Varying a nanobody against NifX

The surface this nanobody covers on NifX, a nitrogenase iron-molybdenum cofactor biosynthesis protein from Methanothermobacter, consists of a helix, a neighbouring stretch of beta sheet and the loops around them. The binder's CDR3 runs along one strand, backbone to backbone, while CDR1 and the framework face the helix. CDR2 sits by the loops near the start of that helix.

Target sequence: MMVIHVIRIAVASDDGRYVNRHFADADAFIVFERIDNEIKFSEIRKLDGGKIEKHDDRWRRVLDLIDDCEIVICRRIGEKPLEEAKRRGVIVFESDDGIAAAILKSLTELNISCRV

Starting nanobody, 121 residues: QVQLQESGGGLVQAGGSLRLSCTTSGFTDNIVALSWFRQAPGEEREFVGAIDFDRDTIDYADSVKGRFTISRDNAKNTFYLQMNSLKTEDTAVYYCARLDYLGFFHWRIVWGQGTQVTVSS

Folding the sequences together gives this model.
């Protein structure tokens, strides 16, 4: 018997309205928590030291920032970070929608209420 | 309490058309999205299309673009999924969903009960 889990959704946004940042370039993620059919803001996570870095290392630090999130929503993601996200079991959705619409689209994984 | 009711499912042959309806308990200012999802046996529920009330746009999954159309009738508190050029792979239970904004970055999802669409070859 499975216990209902808190599902964390990280959104790459710098304006709090739209998904508007590329994964590797994002300075901050807005984290939401879903329990059942309710979704609530949890926190804003910022990447420490937002200065220019080696690009290959930056996306790894971004993944580490949101490593407890099951879903990540961003404007775009490159092949290397996407492969590593998949290896870690993180589901990535690319979107340029408003945050609410993007979260709604990501609910494919969250709509299992009919399972025994 | 918000409720959703789908109707219009059934059996249709490939190449045919079908229109689904979703009636909700009212189009209120707190609605941020109305959407259709579908789930085929043994598969995950997948996004079909949605009305985004913030952008005032309608978006579709790539697999249905050009074949499916979403529309709404605010006077009847109903939104629709017109499905044309149906394929056997469109066979699924179709669900409508409503995403309400409750303030302070809090949303609630309301699901319909689902309606079966079966496309025969």
């Amino acid at each position: 018997m499975m216990v209902i889990h808190v599902i964390r959704i990280a959104v790459a946004s710098d304006d709090g309205r739209y998904v508007n940042r590329h994964f590797a370039d994002a300075d901050a993620f807005i984290v939401f928590e879903r329990i059942d059919n309710e979704i609530k803001f949890s926190e804003i996570r910022k990447l420490d030291g937002g200065k220019i870095e080696k690009h290959d290392d930056r996306w790894r630090r971004v993944l580490d920032l949101i490593d407890d999130c099951e879903i990540v929503i961003c404007r775009r993601i490159g092949e290397k970070p996407l492969e590593e996200a998949k290896r870690r079991g993180v589901i990535v959705f690319e979107s340029d929608d408003g945050i609410a619409a993007a979260i709604l689209k990501s609910l494919t994984e969250l709509n299992i209420s009919c399972r025994v | 309490q918000v409720q959703l009711q789908e109707s219009g499912g059934g059996l249709v042959q490939a190449g045919g058309s079908l229109r689904l309806s979703c009636t909700t308990s009212g189009f209120t200012d707190n609605i941020v999205a109305l959407s259709w999802f579908r789930q085929a046996p043994g598969e995950e529920r997948e996004f079909v299309g949605a009305i985004d009330f913030d952008r005032d746009t309608i978006d579709y999954a790539d697999s249905v673009k050009g074949r499916f159309t979403i529309s709404r009738d605010n006077a009847k508190n109903t939104f629709y999924l017109q499905m044309n050029s149906l394929k056997t792979e469109d066979t699924a239970v179709y669900y409508c969903a409503r995403l309400d904004y409750l303030g302070f970055f809090h949303w609630r999802i309301v699901w319909g009960q689902g309606t079966q669409v079966t496309v025969s070859s």

All structures and binding effects here are computed predictions, not experimental measurements. Numbering is sequential along each chain and follows no antibody scheme. Target residues are always identified as such, and all others belong to the binder. Each step makes one substitution in the parent sequence, meaning the best design so far, and is compared with it.

1. Q: His106 in CDR3 hydrogen bonds to target Glu38 and rests against both that residue and target Lys40. Would His106 to Lys disrupt binding? A: Yes, binding is predicted to suffer, so histidine stays. Lysine keeps the contact with target Lys40 but loses both interactions with the glutamate, and no salt bridge replaces them. A positive charge may be a poor fit so close to another lysine.

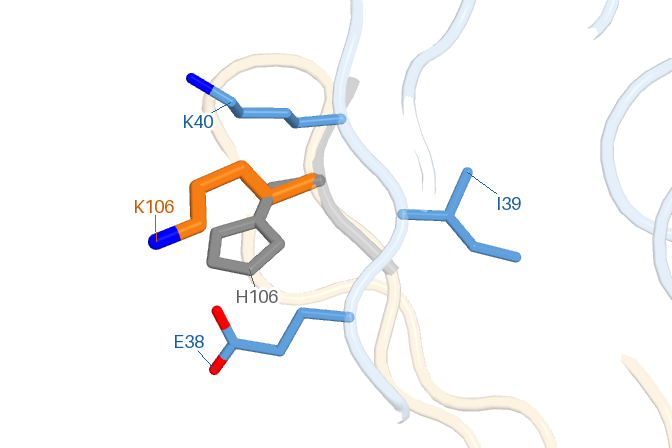
His106 to Lys, with the old side chain in gray, the new one in orange and target Glu38, Ile39 and Lys40 in blue. Throughout, dashed lines are the polar contacts of just the one model drawn; only those that persist from model to model count as bonds in the text.

2. Q: Phe53 in CDR2 has no lasting contact with NifX. How would Phe53 to Leu change the binder's engagement? A: It leaves predicted engagement about the same, and the parent sequence stands. Leucine finds no steady partner either, which probably explains why the aromatic ring is not missed.

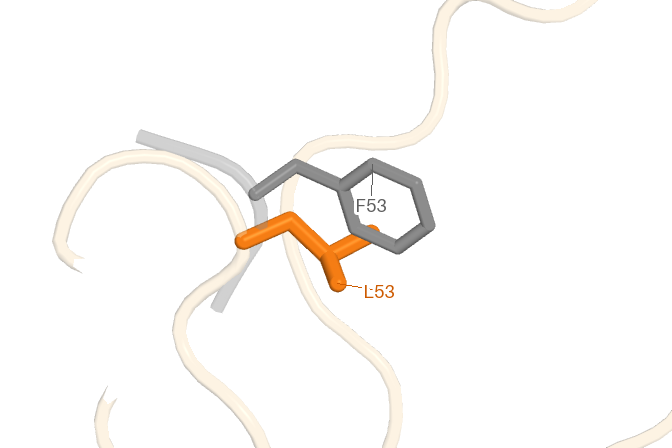
Phe53 to Leu, with no target residue near enough to be drawn.

3. Q: Arg55 in CDR2 lies against target Tyr18 and Asp97 and hydrogen bonds to the backbone of target Asp96. Is the Arg55 to Val variant a weaker or stronger partner? A: Stronger, the prediction suggests, and Val55 enters the parent sequence. Valine settles against the target loop residues Arg17 and Tyr18. Nearby, Ala33 reaches target Ala100, while Asp52 meets target Gly98 and hydrogen bonds to the backbone of target Ala100. A compact side chain may let this region seat more closely, outweighing losses that include the salt bridge from Asp59 to target Lys105 and the His106 hydrogen bond.

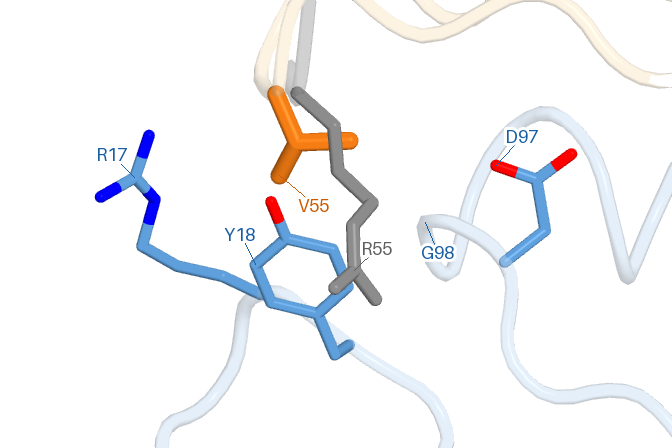
Arg55 to Val near target Arg17, Tyr18, Asp97 and Gly98, with the old binder laid onto the new pose.

4. Q: Leu102 in CDR3 only grazes target Glu38. Would Leu102 to His disrupt binding? A: No, modelled binding looks undisturbed, and leucine is retained. Histidine could in principle hydrogen bond to a glutamate, but here it remains just as marginal, apparently too peripheral for its polarity to matter.

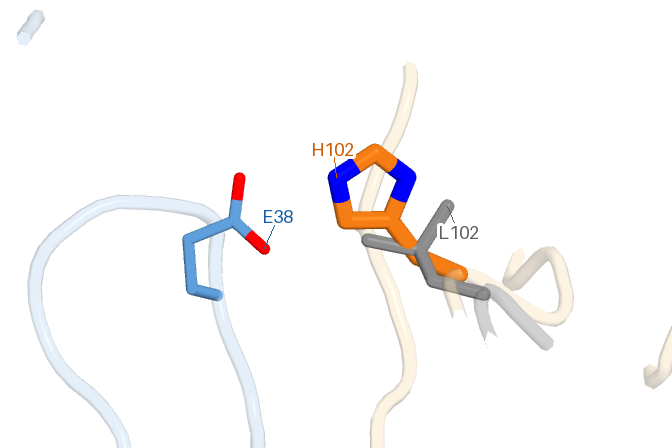
Leu102 to His beside target Glu38.

5. Q: Phe105 in CDR3 leans on target Phe41, and their backbones share a hydrogen bond. How would Phe105 to Trp change engagement? A: Computed engagement is essentially unchanged, so phenylalanine stays. Tryptophan preserves both interactions and spreads onto target Gly16, Ile30 and Phe32, while the His106 hydrogen bond returns. This patch seems to accept either aromatic residue, and touching more of it brings no automatic reward.

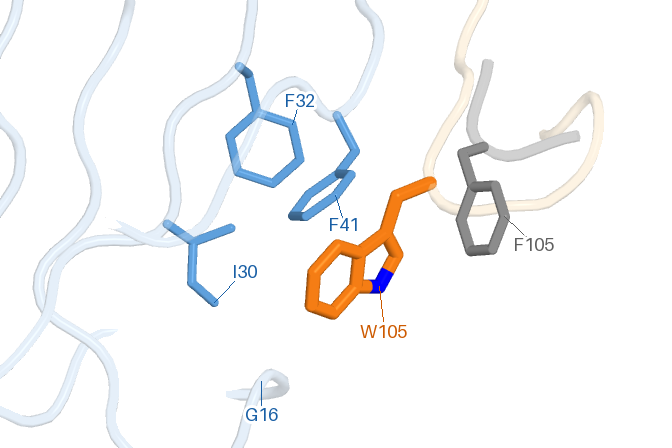
Phe105 to Trp among target Gly16, Ile30, Phe32 and Phe41.

6. Q: Asp59 in CDR2 sits close to another negative charge, target Asp97. Is the Asp59 to Lys variant a weaker or stronger partner? A: Weaker, according to the prediction, and it is set aside. Lysine does form a salt bridge with target Asp97, but Val32 and Ala33 both lose contact with target Ala100. The new charge pair may not repay that lost packing, and nearby target Lys105 could also make a positive side chain less welcome.

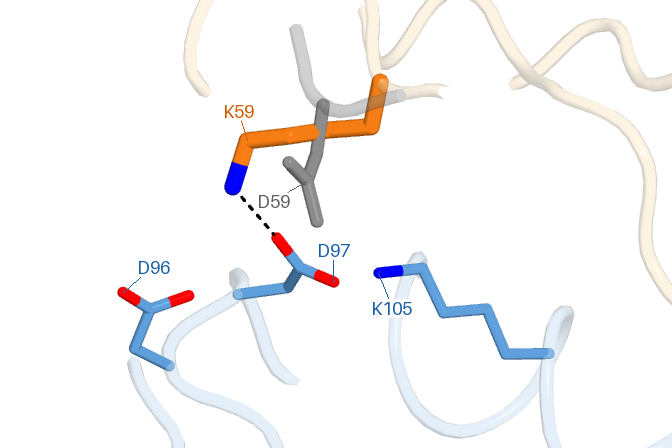
Asp59 to Lys with target Asp96, Asp97 and Lys105.

7. Q: The binder's Ala97, at the base of CDR3, just brushes target Leu104 on the helix. Would Ala97 to Met disrupt binding? A: Yes, predicted binding falls sharply, and alanine remains. Methionine presses against target Leu104, but the pose shifts: Ser35 leaves that leucine, and Val32 and Ala33 leave target Ala100. There is probably too little room for a long side chain, so it props the surfaces apart.

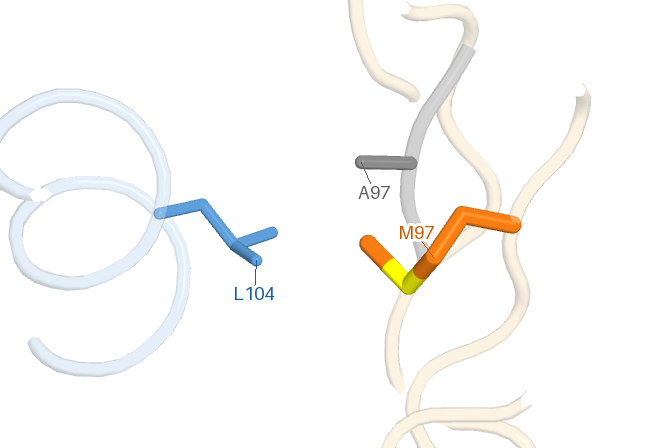
Ala97 to Met next to target Leu104.

8. Q: Ala33 in CDR1 touches target Ala100 and Leu104. How would Ala33 to Ser change engagement? A: It leaves modelled engagement much as it was, and is not carried forward. The more polar serine only skims target Leu104, and the pose moves. Some helix contacts disappear, but Phe37 reaches that leucine and Asp59 regains its salt bridge with target Lys105, so gains and losses plausibly cancel.

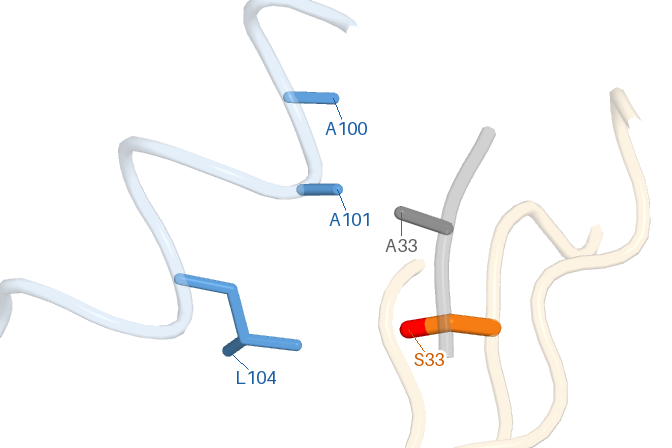
Ala33 to Ser facing target Ala100, Ala101 and Leu104.

9. Q: Val55 rests on target Arg17 and Tyr18. Is the Val55 to Asp variant a weaker or stronger partner? A: Much weaker, it appears from the modelling, so valine is kept. Aspartate makes no stable contact, even with the arginine. The binder shifts and gives up packing on target Ala100 and Thr108. A carboxylate is costly to remove from water and probably cannot replace a nonpolar surface here, especially with acidic target Asp97 in the vicinity.

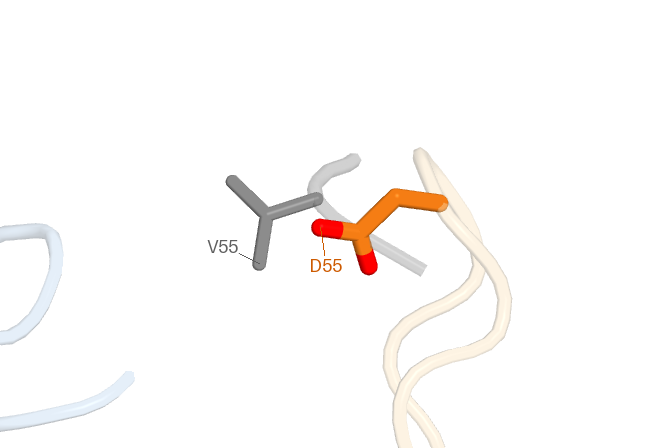
Val55 to Asp, with the old binder laid onto the new pose and no target residue close enough to be drawn.

10. Q: With Val55 still against target Arg17 and Tyr18, would Val55 to Leu disrupt binding? A: Yes, predicted binding is badly disrupted, and valine again stays. Leucine touches target Tyr18, Asp97 and Gly98, while Asp52 loses target Gly98 and Ala33 loses target Ala100. This resembles the arrangement with arginine, suggesting that longer side chains keep their neighbours from seating. Nonpolar character alone does not seem sufficient.

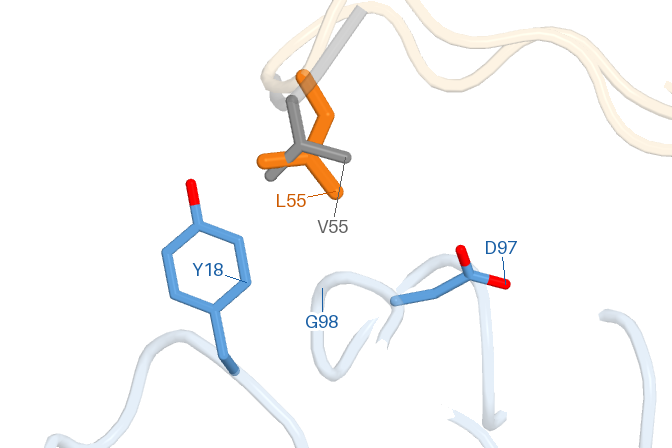
Val55 to Leu near target Tyr18, Asp97 and Gly98, with the old binder laid onto the new pose.

11. Q: Asp59 remains near the like charge of target Asp97. How would Asp59 to Arg change engagement? A: It weakens computed engagement, leaving the parent sequence as it is. Arginine lies against target Asp97 and forms a salt bridge with it, yet Val32 and Ala33 come away from target Ala100, just as with lysine. Both long, positive residues seem to gain their charge pair at the expense of CDR1's fit on the helix.

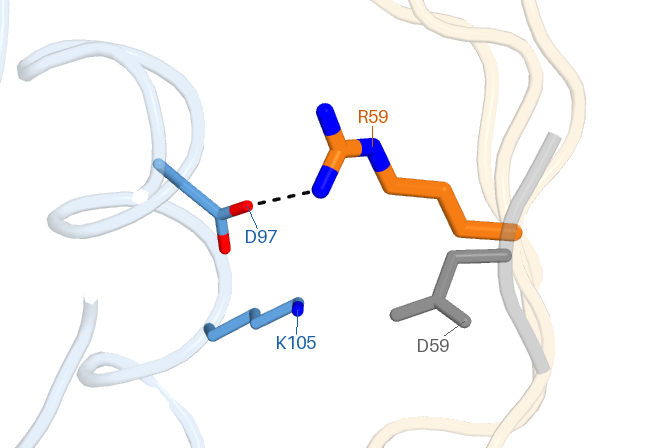
Asp59 to Arg with target Asp97 and Lys105.

12. Q: Leu99 in CDR3 sits against target Ala100 and Leu104. Is the Leu99 to Asp variant a weaker or stronger partner? A: Far weaker in the prediction, and leucine is retained. The variant has no reliable modelled placement on NifX, so its contacts cannot be described. The likely cause is the loss of hydrophobic packing, together with a charge facing a nonpolar part of the helix.

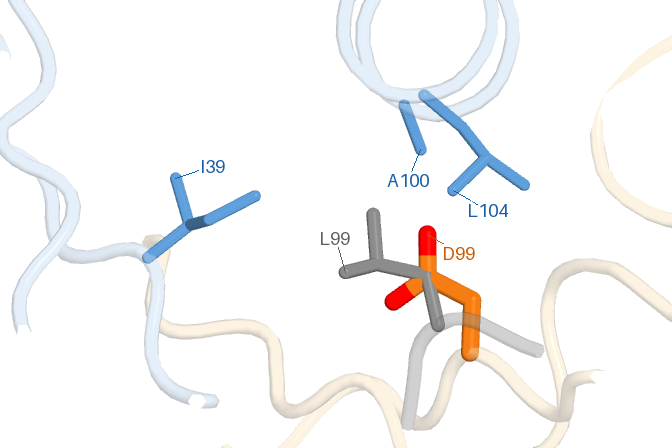
Leu99 to Asp with target Ile39, Ala100 and Leu104.

13. Q: Ala33 still contacts target Ala100 and Leu104. Would Ala33 to Val disrupt binding? A: No, it is predicted to enhance binding, and Val33 joins Val55 in the parent sequence. The side chain now meets target Ala101. Phe37 gains target Leu104, Phe105 gains target Phe32 and Asp59 pairs with target Lys105, although Val32 and Ser35 lose helix contacts. Serine restored some of the same interactions without benefit, so valine's extra nonpolar bulk may be what counts.

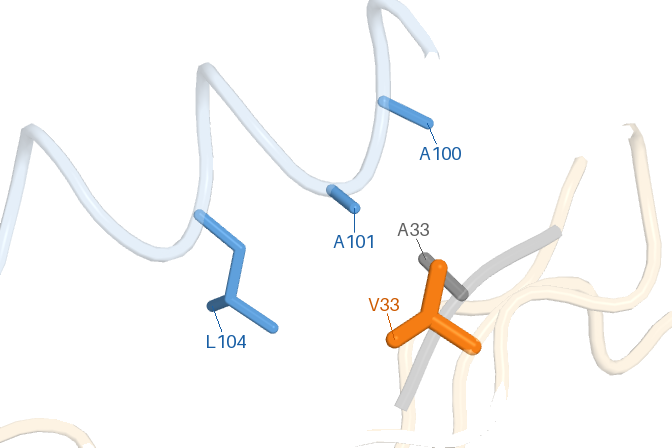
Ala33 to Val facing target Ala100, Ala101 and Leu104.

14. Q: The binder's Phe104 in CDR3 makes only glancing contact with target Phe41. How would Phe104 to Val change engagement? A: It strengthens predicted engagement, and Val104 is carried forward. Valine has no steady target contact, so direct interaction does not explain the result. Elsewhere, Val33 gains target Ala100, Leu102 gains target Glu38 and Phe105 gains target Ile30, while Ile109 leaves target Leu104. Perhaps a beta-branched residue helps CDR3 adopt a suitable shape.

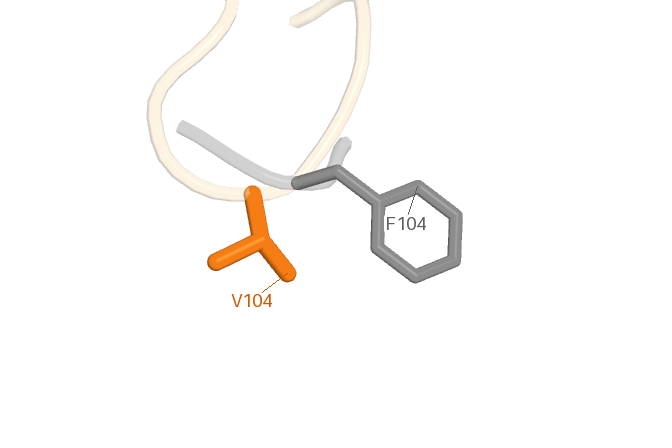
Phe104 to Val, with no target residue near enough to be drawn.

15. Q: Ser35 in CDR1 is only just in reach of target Leu104. Is the Ser35 to Gly variant a weaker or stronger partner? A: Apparently neither, as modelled, so serine stays. Glycine is equally marginal, while Val33 picks up target Leu104 and Asp52 hydrogen bonds to the backbone of target Ala101. The serine hydroxyl seems to contribute little to this interface.

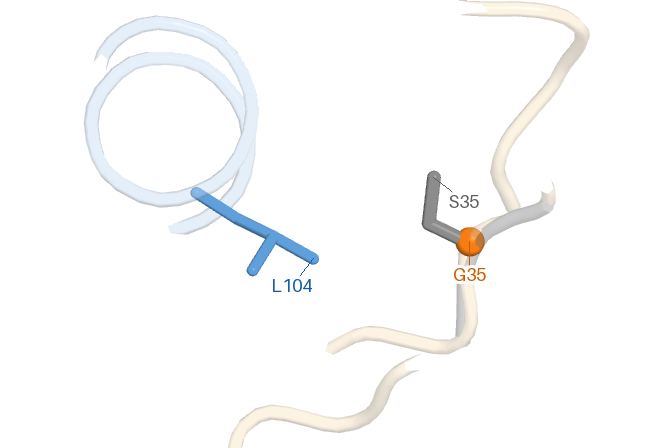
Ser35 to Gly beside target Leu104.

16. Q: Trp107 in CDR3 nestles against target Phe32, Ile39 and Ala100, and shares a backbone hydrogen bond with that isoleucine. Would Trp107 to Arg disrupt binding? A: Yes, a severe loss is predicted, and tryptophan remains. Arginine keeps the backbone bond but none of the packing. Leu99 also loses target Leu104, and Phe105 loses target Gly16 and Ile30. The broad indole probably fills a hydrophobic space between sheet and helix that a flexible, charged chain cannot.

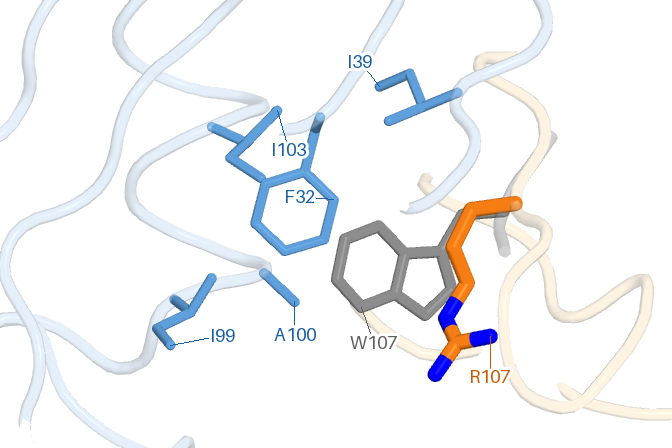
Trp107 to Arg among target Phe32, Ile39, Ile99, Ala100 and Ile103.

17. Q: Ile109 in CDR3 touches target Arg34, Asn37 and Ile39, and its backbone hydrogen bonds to that of the asparagine. How would Ile109 to Leu change engagement? A: Engagement is expected to stay about level, and isoleucine is kept. Leucine holds the backbone bond but loses the packing, while Trp107 gains target Ile103. The backbone pairing may matter more here than the exact branching of the side chain.

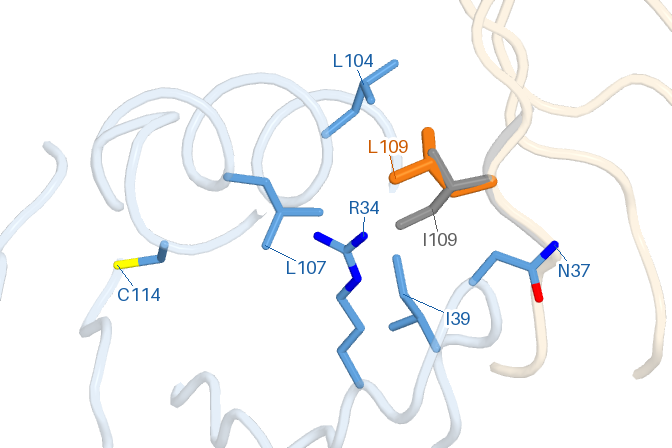
Ile109 to Leu with target residues including Arg34, Asn37 and Ile39.

The best design of the series combines Ala33 to Val, Arg55 to Val and Phe104 to Val. It is predicted to be a far better partner than the starting nanobody, and its interface is modelled with confidence.

Final sequence: QVQLQESGGGLVQAGGSLRLSCTTSGFTDNIVVLSWFRQAPGEEREFVGAIDFDVDTIDYADSVKGRFTISRDNAKNTFYLQMNSLKTEDTAVYYCARLDYLGVFHWRIVWGQGTQVTVSS

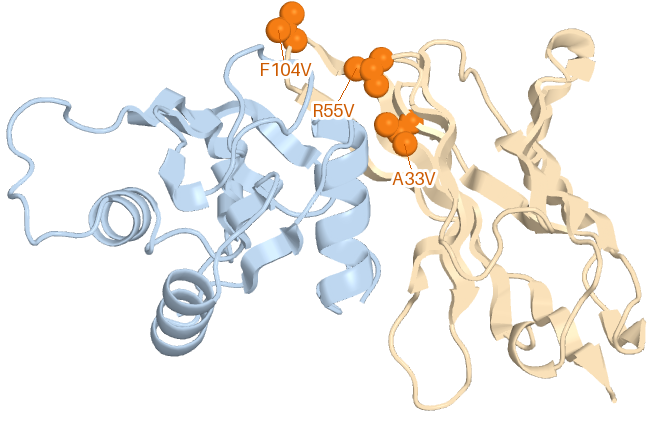
The final complex, with the target in pale blue, the binder in pale orange and the side chains that differ from the start as orange spheres.

What, then, does NifX want from a binder? The predictions favor a hydrophobic centre, with a large aromatic residue at binder position 107 spanning target Phe32, Ile39 and Ala100, and leucine at 99 against target Ala100 and Leu104. Beside this centre, the backbones of binder positions 105, 107 and 109 pair with target Phe41, Ile39 and Asn37. Phenylalanine or tryptophan serves at 105, and isoleucine or leucine at 109. Histidine is preferred to lysine at 106, where it joins Arg108 in engaging target Glu38. Framework residues Phe37, Phe47 and Trp111 cover more of the helix, although neither they nor Arg108 are varied here.

Around that centre, the predictions favor compact nonpolar side chains: valine at binder position 33 against the helix, and at 55 against target Arg17, Tyr18 and Gly98. Valine is also favored at binder position 104, apparently indirectly. Aspartate at 59, paired with target Lys105 in the final design, fares better than either positive residue tried. The changes to avoid, on these predictions, are charge at binder positions 55, 99 and 107, extra length at 55 and bulk at 97. A new salt bridge or added contact seems to help only when the rest of the binder stays well seated.